Designing a minibinder for a Mesorhizobium DUF982 protein

An arginine on a loop stands out in this site on the DUF982 domain-containing protein from Mesorhizobium. Most of the remaining site is helical, mixing leucines with polar and charged side chains.

Target sequence: MENNRFETPVTVKSATAGPNQLLRSAREASDYLLNSWPGKRSPKHREALQACHDALAGDKPAMNARRAFIAAAREVNVFVSDKAPA

Starting minibinder, 81 residues: SALERAIRKLWRELSDRALRVIRSYGIDPEEDENATLKLSEENGRLRVTVTIYRGKKGEEPEILEELVLRSQRTIEEILNQ

The binder meets the target mainly through its first helix and third strand. All structures and binding effects described here come from a model that predicts structures, and none from laboratory measurement. Each variant is built on the current lead, initially the starting design.

1. Q: The binder's V68, on the third strand, makes a backbone hydrogen bond to target Q50. What does V68→H do? A: Predicted binding is essentially unchanged, and valine stays. Histidine keeps the same bond, probably because it needs no particular side chain.

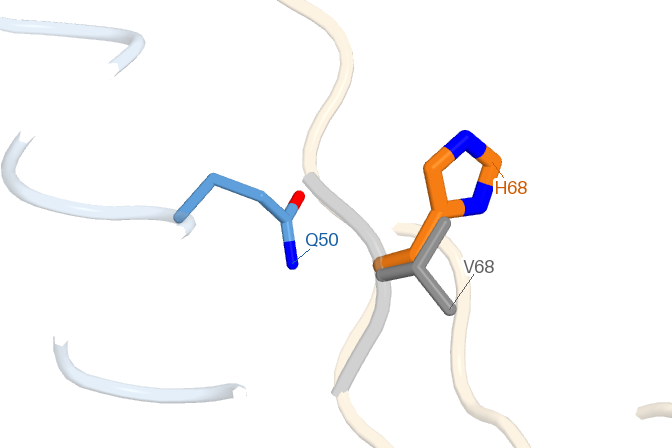
V68→H beside target Q50, with the old side chain gray, the new one orange and the target blue. These views use one predicted model apiece and draw its polar contacts as dashes; the text counts only contacts that most of the models share.

2. Q: In the binder's first helix, S24 rests against target L34 and hydrogen-bonds to the loop arginine, R41. How does S24→Q fare? A: Predicted affinity falls. The variant cannot be placed reliably on the target; glutamine may be too long for this spot.

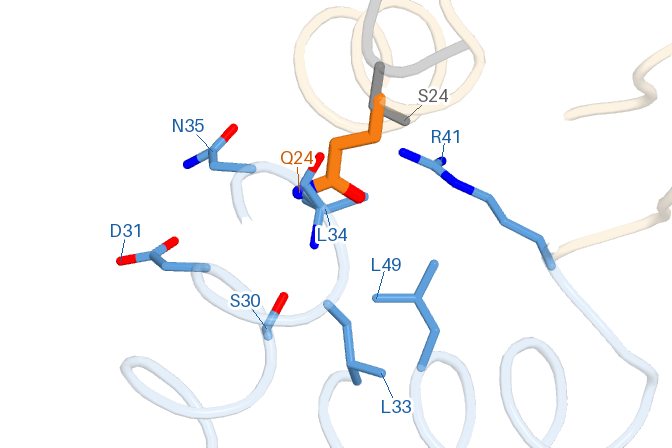
S24→Q laid onto the earlier pose, near target L33, L34 and R41.

3. Q: The binder's L67, on the third strand, lies against target L49 and Q50. What follows from L67→V? A: The variant scores about level with the current lead and is not kept. Valine only grazes target L49, Q50 and H53, so a smaller nonpolar group seems tolerable here.

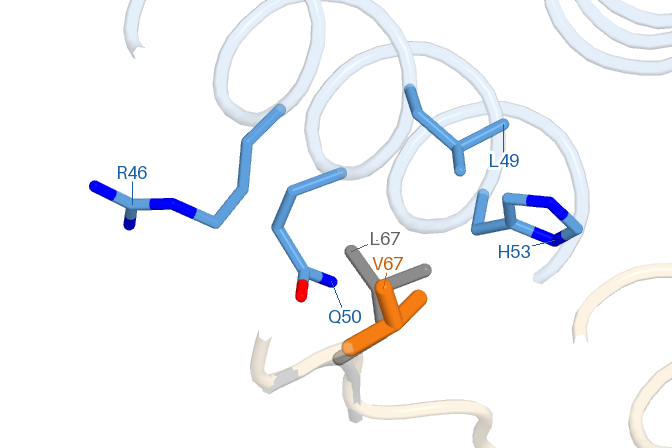
L67→V with target R46, L49, Q50 and H53.

4. Q: Y25, in the binder's first helix, leans on target R41. What happens with Y25→F? A: Predicted binding is about the same, so tyrosine remains. The ring still meets R41, and binder E65 gains a salt bridge to target R46. The hydroxyl appears dispensable.

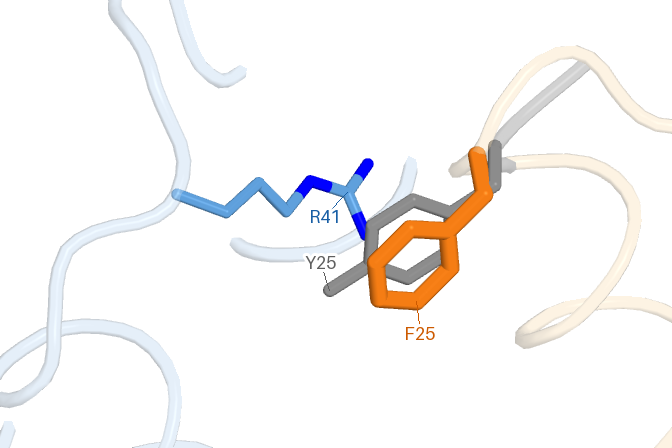
Y25→F beside target R41.

5. Q: From the binder's second strand, R45 forms a salt bridge with target D59 and a hydrogen bond to the backbone of A57. What about R45→N? A: Predicted binding is reduced, and no dependable arrangement emerges. Short, neutral asparagine probably lacks the reach and charge for these contacts.

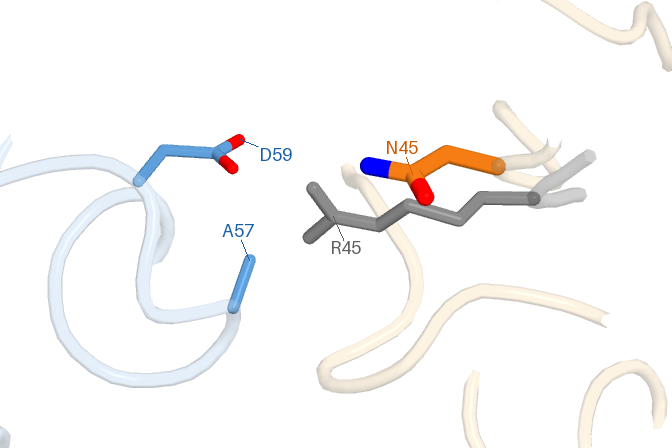
R45→N with target A57 and D59.

6. Q: What does Y25→W do to the binder's helix position that leans on target R41? A: Predicted affinity rises sharply, making this the current lead. Tryptophan contacts target R41, R46 and L49 and hydrogen-bonds to H45; its broad ring and NH donor likely supply what the smaller rings could not. Binder G26 and E33 now bond to R41 while S24 lets go of it. Binder R20 also reaches target L34, and binder R70 loses its salt bridge to target D59.

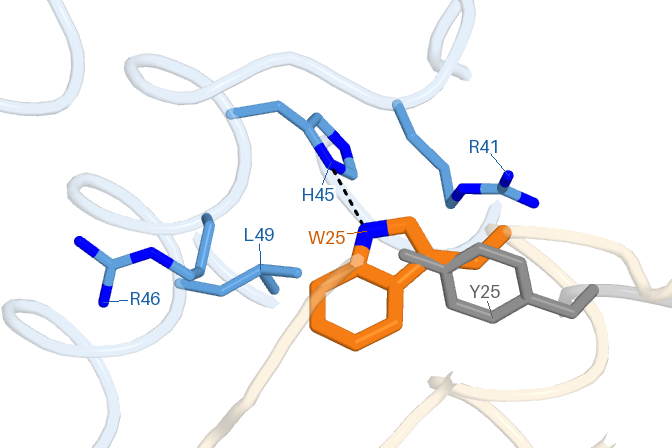
Y25→W among target R41, H45, R46 and L49.

7. Q: Binder R17, in the first helix, sits near the like-charged target R27, while binder Q72, in a loop, touches target A57. How does R17→D/Q72→K compare? A: Predicted binding is improved, and both substitutions carry forward. D17 forms a salt bridge with R27 and rests on target H53, while K72 keeps the A57 contact. Turning repulsion into attraction is a plausible reason, though neither substitution is tested alone.

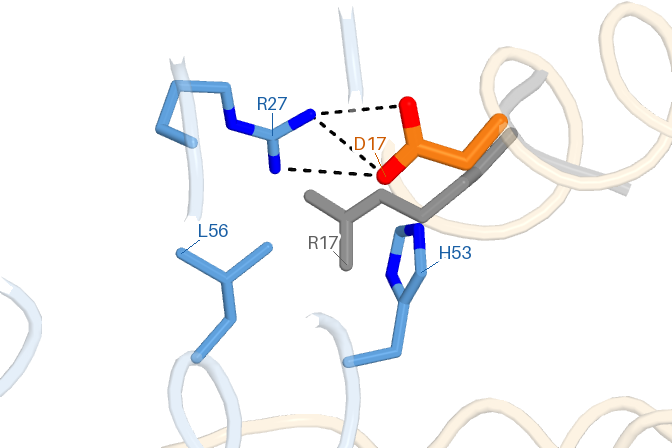
R17→D with target R27, H53 and L56.

8. Q: The binder's L67 still covers target L49 and Q50. What comes of L67→Q? A: The variant scores far below the current lead, with no trustworthy placement. Since valine was tolerated earlier, nonpolar character seems to matter more than exact size.

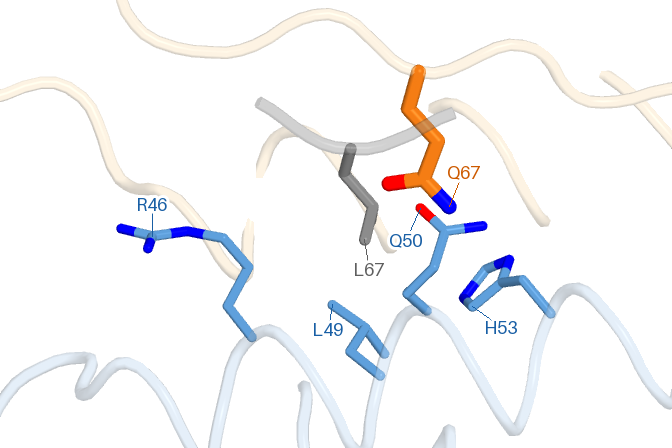
L67→Q with target R46, L49, Q50 and H53.

9. Q: Binder D17 pairs with target R27, and binder E33, on the first strand, with target R41. What is the effect of D17→L/E33→V? A: Predicted affinity falls. Both salt bridges vanish, L17 only brushes target H53, and binder W25 loses target H45 and R46. Either missing charge could contribute.

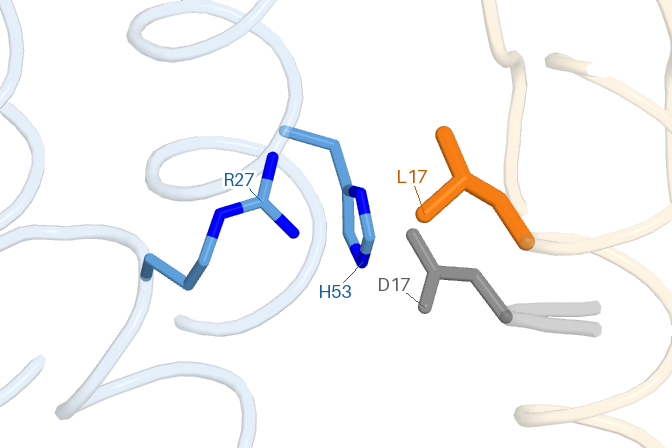
D17→L beside target R27 and H53.

10. Q: Binder S24 now hydrogen-bonds to the backbone of target L33 and touches L34, while binder K72 meets target A57. Where does S24→L/K72→I land? A: Predicted binding is greatly reduced. I72 still meets A57, but L24 loses the hydrogen bond and merely skims target L33, L34 and H45. Together with the glutamine result, this suggests position 24 needs a small residue, although I72 may share the blame.

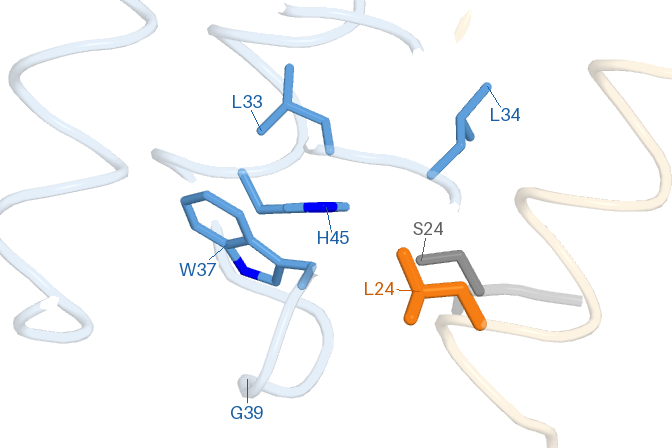
S24→L near target L33, L34 and H45.

11. Q: What happens with D17→A alone, where the binder's aspartate engages target R27 and H53? A: Predicted affinity falls steeply. Alanine makes no lasting contact, binder S24 loses its bond to target L33, and binder W25 loses target H45 and R46. The aspartate may help seat the whole helix. The contacts leave unclear why this costs more than D17→L/E33→V.

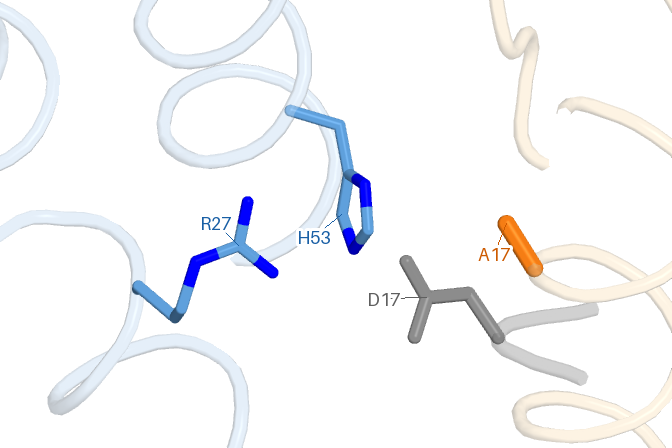
D17→A beside target R27 and H53.

12. Q: S71, in a binder loop, makes only glancing contact with target A57. What does S71→M bring? A: It scores far below the current lead, and its position on the target is uncertain. So light a contact does not explain this; perhaps the loop cannot accommodate methionine.

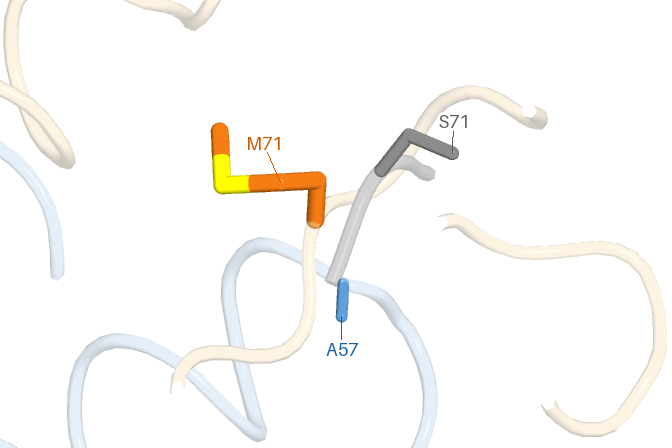
S71→M laid onto the earlier pose, near target A57.

13. Q: Binder D17 contacts target R27 and H53, and binder L67 contacts target L49 and Q50. How does D17→N/L67→R perform? A: Predicted binding is much reduced, with no convincing complex. Losing the charge facing R27 and putting a charge against L49 could both hurt.

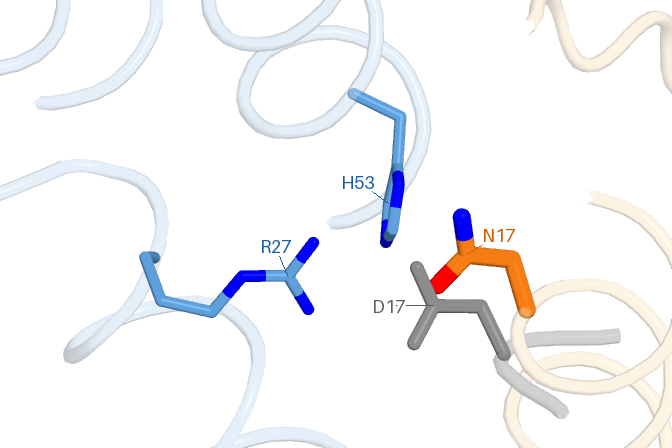
D17→N laid onto the earlier pose, with target R27 and H53.

14. Q: Binder V68 holds target Q50 through a backbone hydrogen bond. What results from V68→Y? A: Predicted binding is greatly improved, and this becomes the current lead. Tyrosine keeps the bond and also lies against Q50, which histidine did not, so the added packing may explain the gain. Binder R20 acquires a hydrogen bond to target N35, while binder D17 comes near the like-charged target D31.

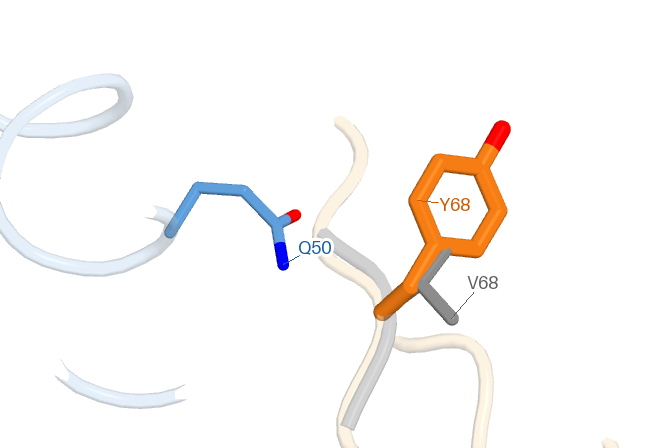
V68→Y beside target Q50.

15. Q: Binder D17 pairs with target R27 and touches H53, while binder E33 pairs with target R41. What about D17→E/E33→Q? A: Predicted affinity drops a long way. E17 keeps its salt bridge but leaves H53, Q33 hardly reaches R41, and binder R20 loses target D31, L34 and N35. Extra length at 17, lost charge at 33, or both may be responsible.

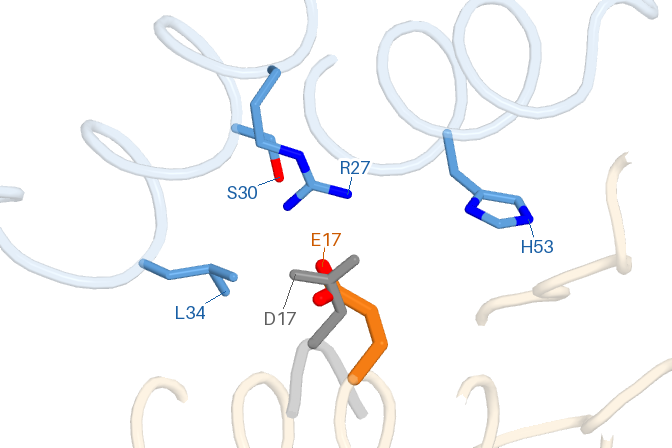
D17→E with target R27, S30, L34 and H53.

16. Q: I27, in a binder loop, has no consistent contact with the target. How does I27→Q fare? A: The variant scores far below the current lead. Glutamine also stays off the target, but binder R20 loses target N35, and binder S24 trades its bond to target L33 for bonds to R41. Isoleucine may support the binder's own shape, though direct contacts cannot establish that.

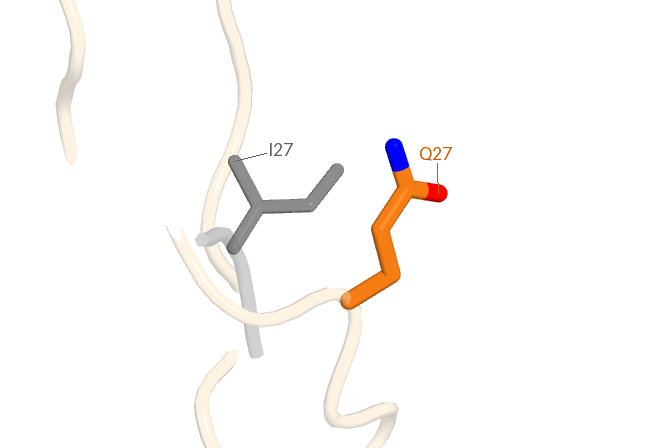
I27→Q, with the old binder laid onto the new pose and no target residue near enough to draw.

17. Q: Binder E33 forms a salt bridge with target R41, and binder L67 sits against target L49 and Q50. What does E33→D/L67→V do? A: Predicted binding is strongly reduced. D33 loses the bridge, V67 scarcely meets its partners, and binder R20 and S24 lose their bonds to target N35 and L33. Valine's earlier tolerance points toward the shorter acid as the cause, but that result came from a different lead.

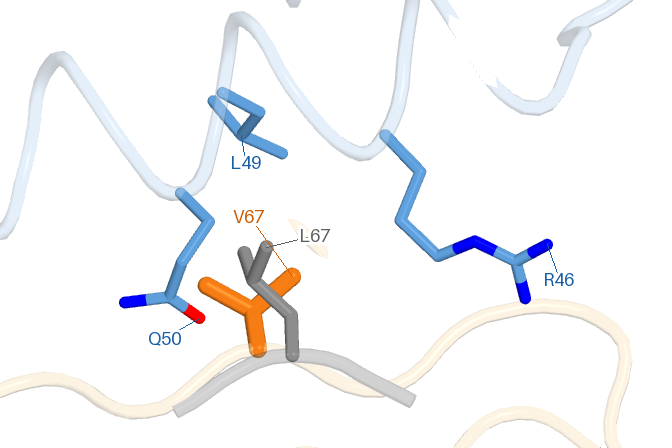
L67→V with target R46, L49 and Q50.

The best design overall is variant 14, which carries R17→D/Y25→W/V68→Y/Q72→K. It scores far above the start, and its interface is predicted with confidence.

Final sequence: SALERAIRKLWRELSDDALRVIRSWGIDPEEDENATLKLSEENGRLRVTVTIYRGKKGEEPEILEELYLRSKRTIEEILNQ

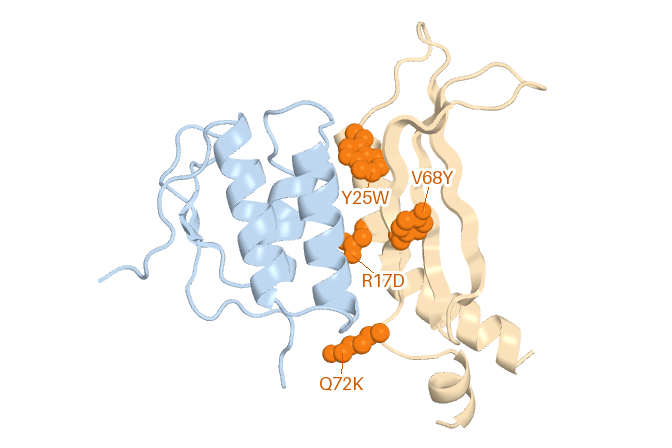
The final complex, with the target pale blue, the binder pale orange and side chains that differ from the start as orange spheres.

For this target, the predictions favor two large aromatics on the binder: tryptophan at 25, against target R41, H45, R46 and L49, and tyrosine at 68, against target Q50. They also favor complementary charges, with aspartate at 17 facing target R27 and arginine at 45 facing target D59. Glutamate at 33, facing target R41, looks useful too, though it is only ever changed alongside another residue.

Binder position 67 appears to need a nonpolar side chain beside target L49, and position 24 a small one such as serine. The predictions argue against removing those matched charges, enlarging S24 or S71, or making L67 or I27 polar, even though S71 and I27 have little or no contact with the target.